# Side-chain changes in a minibinder for P-II

The starting design is a 64-residue helical minibinder that lays two helices across the beta sheet of its target, the bacterial nitrogen regulatory protein P-II.

Target: MKLVIAVVQNDDADAVIDALLEHDFRATRLASTGGFLRRGNTTLLIGVEDAQVDTVLDLIREHAVTRTRQQGPTGEVQPAAATVFVLNLEDYQRL

Starting design: ESLPEQIAEGLVNSAKNENLSDEYAEAVLDLFDQFAEAYAASEEEENTFLRGAERFKAIVKAKQ

Predicted starting complex, target first:
Amino acid sequence: MKLVIAVVQNDDADAVIDALLEHDFRATRLASTGGFLRRGNTTLLIGVEDAQVDTVLDLIREHAVTRTRQQGPTGEVQPAAATVFVLNLEDYQRL
Amino acid sequence: ESLPEQIAEGLVNSAKNENLSDEYAEAVLDLFDQFAEAYAASEEEENTFLRGAERFKAIVKAKQ
Repeated sequence: MKLVIAVVQNDDADAVIDALLEHDFRATRLASTGGFLRRGNTTLLIGVEDAQVDTVLDLIREHAVTRTRQQGPTGEVQPAAATVFVLNLEDYQRL
Repeated sequence: ESLPEQIAEGLVNSAKNENLSDEYAEAVLDLFDQFAEAYAASEEEENTFLRGAERFKAIVKAKQ
């Protein structure tokens, strides 16, 4: 069993959650983001079987986008890409 | 161990990456804070994440 931790932009979170739900994956949104990520990002937790990890990653990548300013005269860039962590939970099978 | 302990250990183990950037380390520390604040259901679980953050910092520092 794997835990996928996805940090996505707030603007992308609903699209990612909806896409995951369409494929029968449930994402848990952390209720509070009191740290550095409070305003810009949403943290999602997705528990899945090992075989489903690649599918979940593809859905996150498809629906989370890097945003850039189109009207910045210097081409100023704000690369808020999705950051994903995958943790292994199988070592605790006796639970 | 509990699910909070498993999560904290997984995040601590991320410090074993050879090319740990400052940005990656800050992202992991920010996750520890989020789990302590928003996920932890007790002081014991909160302390699990806070201690995990200290362990992560120590490993990162030892690599410098």

From the binder's first helix, Leu3 and Gln6 meet target Leu89, and Ile7 meets target Leu3 and Leu87. From the second, Tyr24, Val28 and Leu31 gather around target Phe85, while Phe35, Ala38 and Tyr39 cover target Ile5, Leu30 and Leu45. Gln34 hydrogen-bonds to target Thr43.

All structures and binding outcomes here are computed, not measured. Residues belong to the binder unless marked as the target's.

## Aspartate in place of Gln6, methionine in place of Gln34

How does this mutant compare with the start?

Prediction: It is a far poorer predicted binder. The glutamines contacted target Leu89 and Thr43, and without them the binder cannot be placed reliably. Methionine's inability to replace the Thr43 hydrogen bond may contribute.

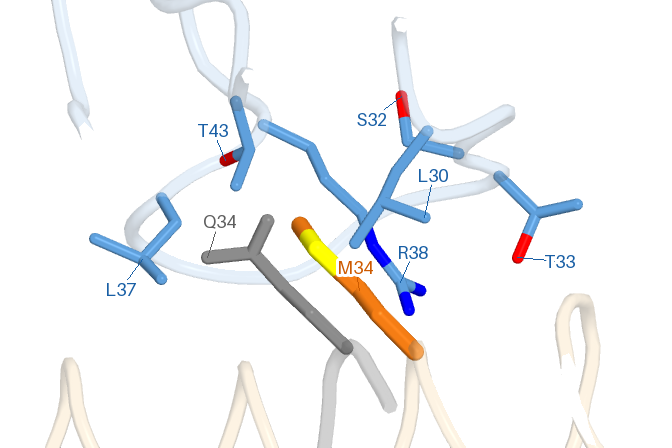
Methionine (orange) in place of Gln34 (gray), with target Leu30, Arg38 and Thr43 (blue). Throughout, dashed lines are the polar contacts of just the one model drawn; the text goes by what most predictions agree on, which may be fewer bonds.

## Tryptophan in place of Asp30, valine in place of Tyr39

What do these second-helix changes do?

Prediction: Predicted affinity is much lower, with no dependable pose. Asp30 had no stable partner, whereas Tyr39 covered target Leu30 and Leu45. Valine may be too short, or tryptophan too bulky.

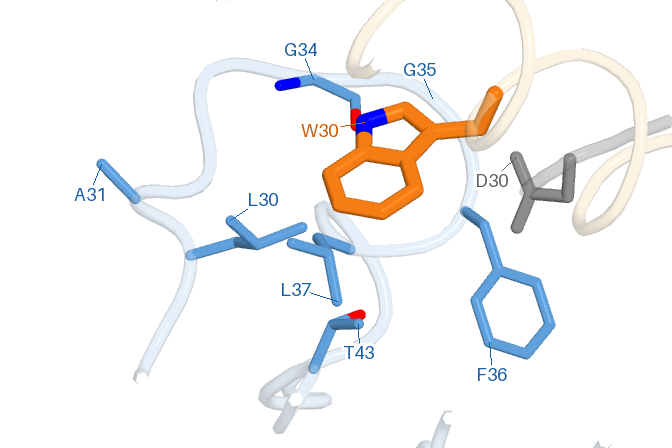
Tryptophan in place of Asp30, with target Leu30, Phe36 and Leu37.

## Serine in place of Glu1, lysine in place of Tyr24

How does a less negatively charged binder fare?

Prediction: It comes out ahead in the prediction and becomes the current lead. Position 1 stays unengaged, lysine takes over tyrosine's contact with target Phe85, and Phe35 gains target Leu30. Lysine's hydrocarbon stem can plausibly cover the ring while its charge stays solvated.

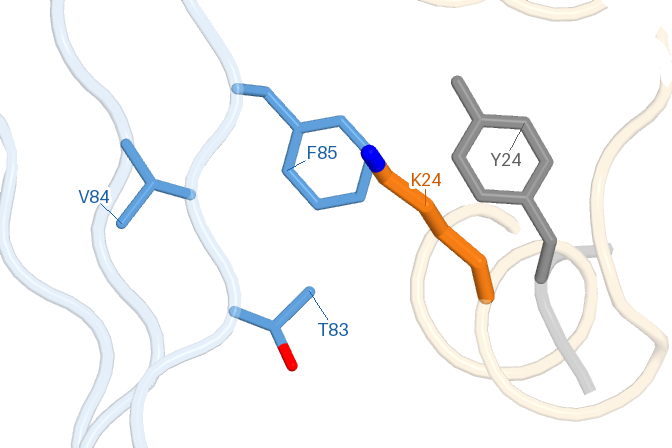
Lysine in place of Tyr24, with target Thr83, Val84 and Phe85.

## Lysine in place of Gln6, valine in place of Lys24

What follows from changing both contacting helices?

Prediction: The pair is computed to be strongly unfavorable. In the current lead, Gln6 hydrogen-bonds to the backbone of target Glu90 and Lys24 lies against target Phe85. The mutant's placement is too uncertain to show which change matters.

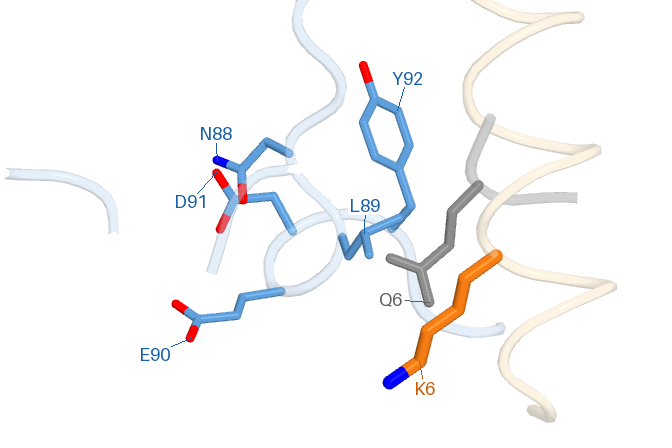
Lysine in place of Gln6, with target Leu89, Glu90 and Tyr92.

## Leucine in place of Ile7, glutamate in place of Ala38

Do these changes help or hurt?

Prediction: They are predicted to be deleterious. Leucine keeps isoleucine's contact with target Leu3, while glutamate trades alanine's packing against target Ala31 for a backbone hydrogen bond. That bond may not repay the cost of desolvating a charge.

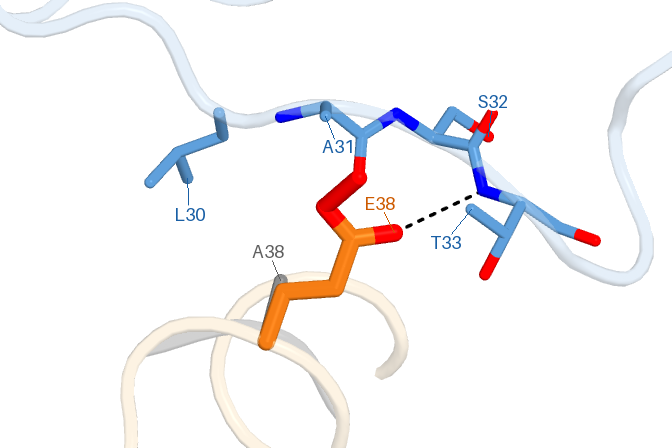
Glutamate in place of Ala38, with target Leu30, Ala31 and Thr33.

## Asparagine in place of Gln34, glutamate in place of Ala40

What comes of a shorter amide and an added acid?

Prediction: Predicted affinity is far lower. Asn34 rests against target Leu30 but lacks the hydrogen bond to target Thr43, perhaps for want of reach. Leu11 also loses target Leu87. Loop position 40 has no lasting contact either way.

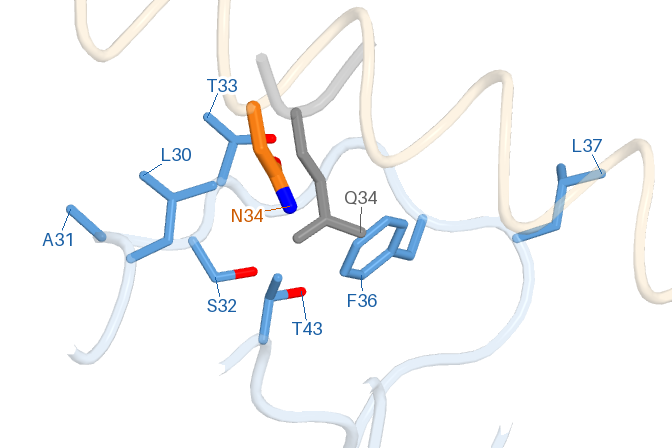
Asparagine in place of Gln34, with target Leu30, Ala31 and Thr43.

## Isoleucine in place of Glu37, aspartate in place of Ala40

What if a negative charge moves from the second helix into the loop?

Prediction: The mutant comes out far behind in the prediction. Isoleucine packs against target Thr33, which glutamate only grazed, and Asp40 is unengaged. The binder shifts and Gln6 gains target Tyr92, but these added contacts do not explain the decline.

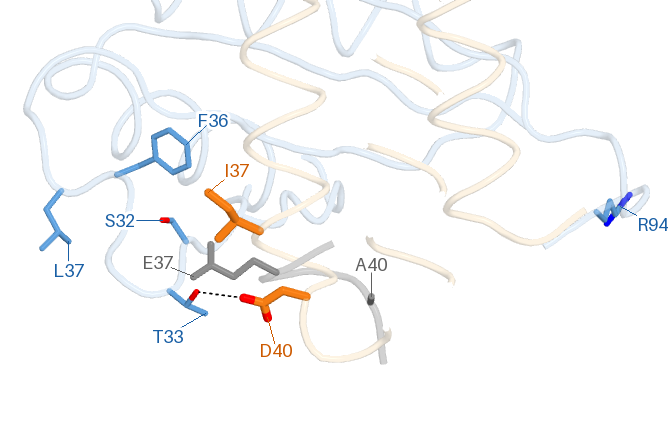
Isoleucine in place of Glu37 and aspartate in place of Ala40, with target Thr33 and Arg94.

## Lysine in place of Ser1, phenylalanine in place of Lys24

How does this pair compare with the current lead?

Prediction: It gives a poorer predicted binder. Position 1 remains free, and phenylalanine meets target Phe85 as lysine did, so the contacts offer no clear cause.

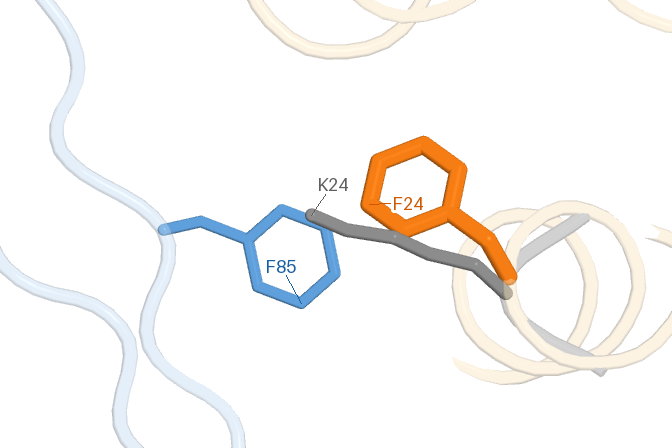
Phenylalanine in place of Lys24 beside target Phe85, with the old binder overlaid on the new pose.

## Glutamate in place of Lys24, methionine in place of Gln34

What happens when a charge reverses and an amide turns nonpolar?

Prediction: The combination is predicted to be strongly deleterious. Position 24 moves from target Phe85 to target Thr83. Methionine touches target Leu30 and Thr43 without glutamine's hydrogen bond, suggesting that packing is no substitute. Ser14 gains target Phe85, while Phe35 loses target Leu30.

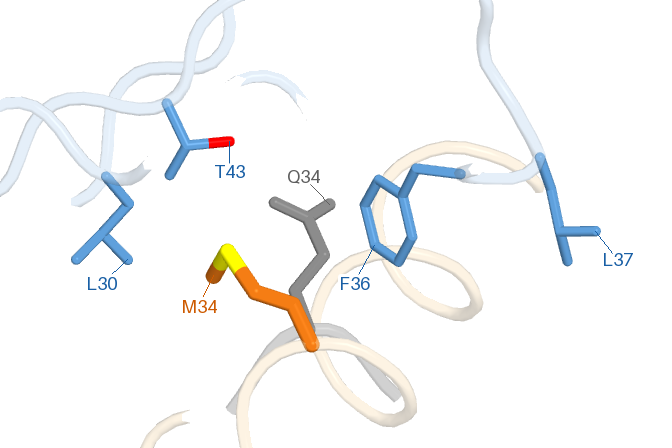
Methionine in place of Gln34, with target Leu30 and Thr43.

## Tyrosine in place of Gln6, asparagine in place of Leu31

Where does this mutant rank?

Prediction: It falls far behind in the prediction, with no reliable pose. Gln6 bonded to target Glu90, and Leu31 nestled among target Ile5, Thr43 and Phe85. A polar amide probably suits that largely hydrophobic patch poorly, though either change could be responsible.

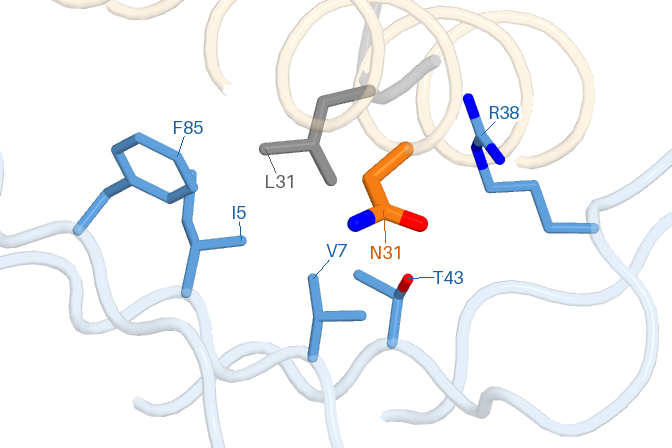
Asparagine in place of Leu31, overlaid on the earlier pose, with target Ile5, Val7, Thr43 and Phe85.

## Glutamine in place of Pro4, phenylalanine in place of Glu37

What do these changes at the interface rim do?

Prediction: Predicted affinity is much lower. Pro4 brushed target Arg94 and Glu37 brushed target Thr33, and neither replacement finds a stable partner. Such faint contacts hardly explain so large an effect.

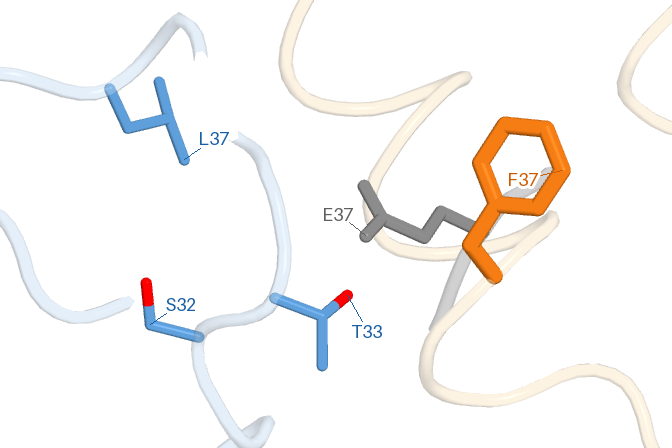
Phenylalanine in place of Glu37, with target Ser32, Thr33 and Leu37.

## Glutamate in place of Lys24

What does this charge reversal do alone?

Prediction: It is computed to be unfavorable. Glutamate only skims target Phe85, probably because its shorter stem covers the ring less well than lysine's. New salt bridges from Glu26 and Asp30 to target Arg39 do not compensate.

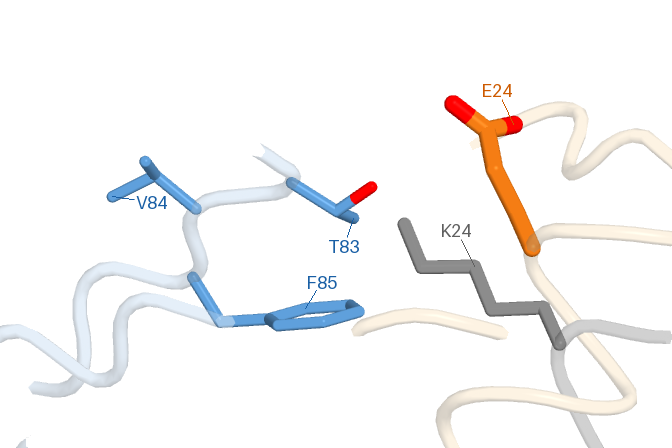
Glutamate in place of Lys24, with target Thr83, Val84 and Phe85.

## Isoleucine in place of Ala25, valine in place of Ala27

How does the second helix take extra bulk?

Prediction: The mutant is a better predicted binder and becomes the current lead. Ala27 scarcely reached target Thr83 and Phe85, whereas valine packs against target Val7 and Phe85. Position 25 stays off the interface, making valine the likelier contributor, although neither change is tested alone.

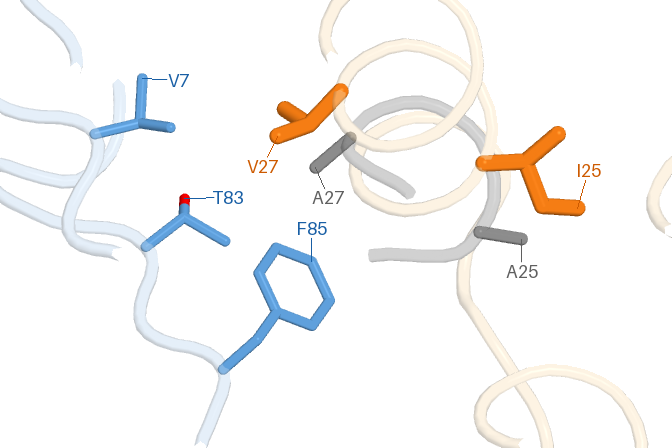
Valine in place of Ala27 and isoleucine in place of Ala25, with target Val7, Thr83 and Phe85.

## Valine in place of Gln6, methionine in place of Leu11

What is the effect of this first-helix pair?

Prediction: It is computed to be highly unfavorable. Valine cannot make glutamine's hydrogen bond to target Glu90 and merely grazes target Asn88 and Leu89. Methionine loses leucine's light contacts with target Ile5 and Leu87. Ser14 gains target Phe85, but Leu3, Lys24 and Val27 lose packing, suggesting a wider loosening.

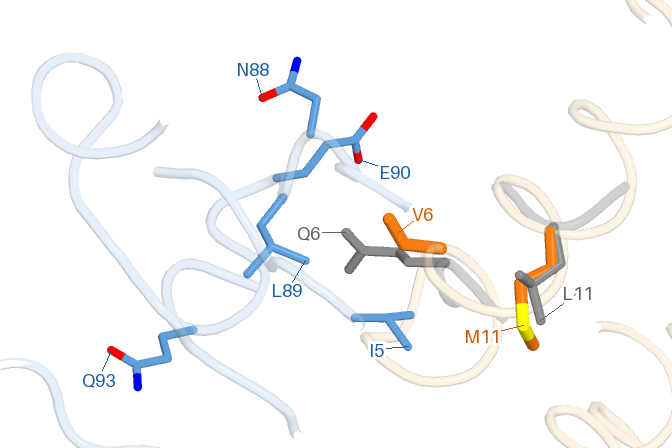
Valine in place of Gln6 and methionine in place of Leu11, with target Ile5, Leu89 and Glu90.

## Alanine in place of Val28

What does a smaller side chain do here?

Prediction: Predicted affinity is higher, and this mutant becomes the current lead. Alanine still touches target Phe85, now joined by Leu11. Lys24 gains a hydrogen bond to the backbone of target Val84, and Leu3 reaches target Arg94. Small, helix-favoring alanine may let the binder settle closer.

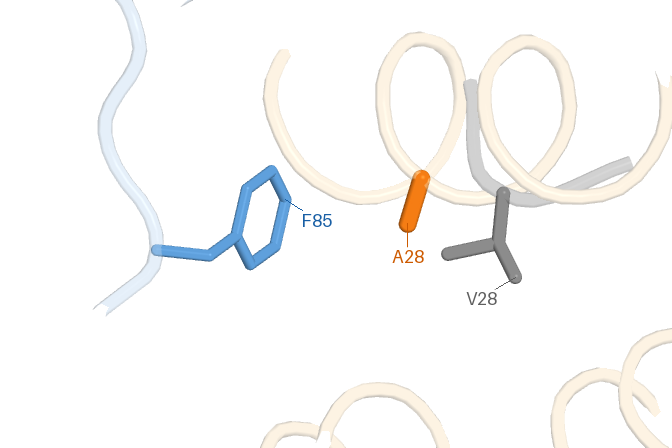
Alanine in place of Val28, with target Phe85.

## Glutamate in place of Gln6, leucine in place of Ile7

How do two replacements of similar size fare?

Prediction: Together they are predicted to be about neutral, so the current lead stays. Glutamate preserves glutamine's packing and backbone hydrogen bond at target Glu90, despite the like charge. Leucine only brushes target Leu3, where isoleucine packed. Tyr39 gains target Leu45 and Leu95, possibly offsetting packing lost by binder Leu3 and Leu31.

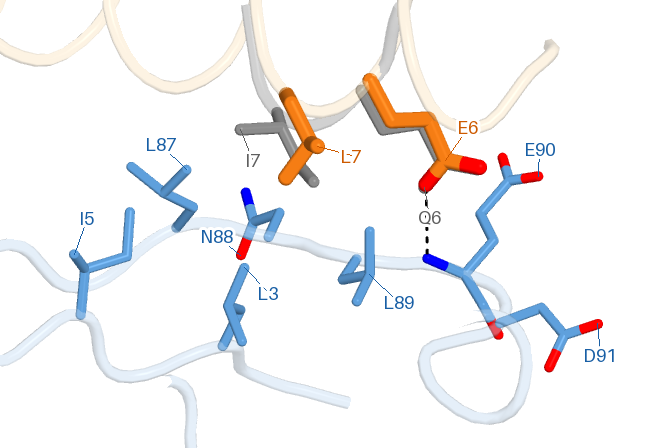
Glutamate in place of Gln6 and leucine in place of Ile7, with target Leu3, Leu87 and Glu90.

## Histidine in place of Gln6, tyrosine in place of Phe35

What do two polar rings bring?

Prediction: The mutant is a much poorer predicted binder. Position 6 switches its backbone partner from target Glu90 to target Tyr92, and binder Leu3 loses target Leu89, Tyr92 and Arg94. Tyr35 keeps target Leu30 and Leu45 but loses target Ile5, perhaps because its hydroxyl resists burial.

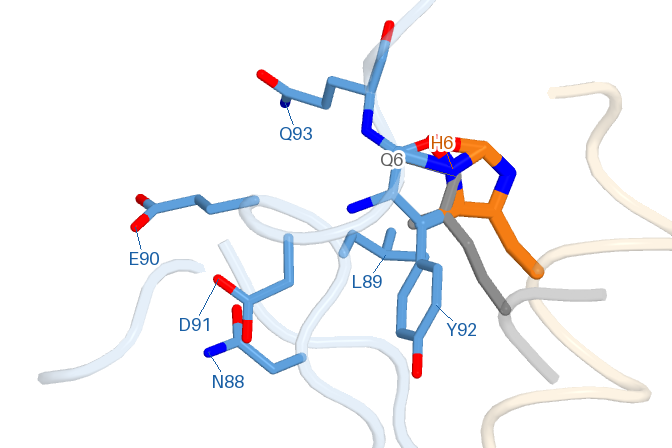
Histidine in place of Gln6, with target Leu89, Glu90 and Tyr92.

## The final design and the target's preferences

The best design carries serine in place of Glu1, lysine in place of Tyr24, isoleucine in place of Ala25, valine in place of Ala27 and alanine in place of Val28. Its predicted affinity is far higher than the start's, and its interface is modelled with confidence.

Final design: SSLPEQIAEGLVNSAKNENLSDEKIEVALDLFDQFAEAYAASEEEENTFLRGAERFKAIVKAKQ

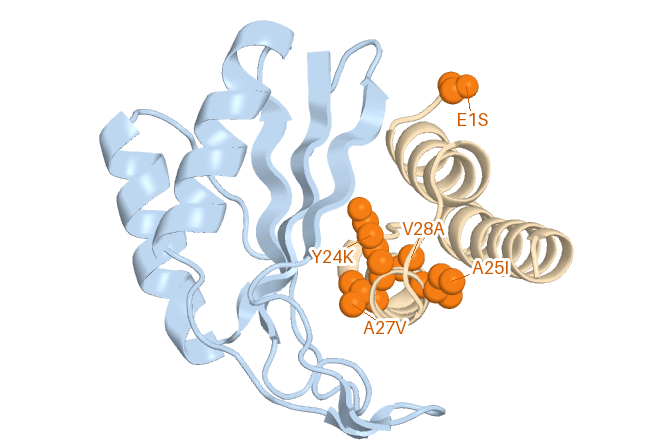
The final complex, with the target pale blue, the binder pale orange and side chains that differ from the start as orange spheres.

The predictions favor a hydrophobic center, with Val27, Leu31 and Phe35 over target Ile5, Val7, Leu30, Leu45 and Phe85, extended by binder Leu3, Ile7 and Leu11. Beside target Phe85, they prefer alanine to valine at position 28 and lysine to glutamate at 24, the only preferences tested singly.

Around this center, they favor polar side chains that reach their partners: Gln34 to target Thr43, and glutamine, or possibly glutamate, at position 6 to the backbone of target Glu90. Asp30 and Glu45 add salt bridges to target Arg38 and Arg94, respectively.

Paired changes suggest, less firmly, what to avoid: added polarity at 31 or 35, a shorter or nonpolar residue at 34, hydrophobic bulk at 37, acids at 38 or 40, a small residue at 39, and replacements at 6 that give up the bond to target Glu90.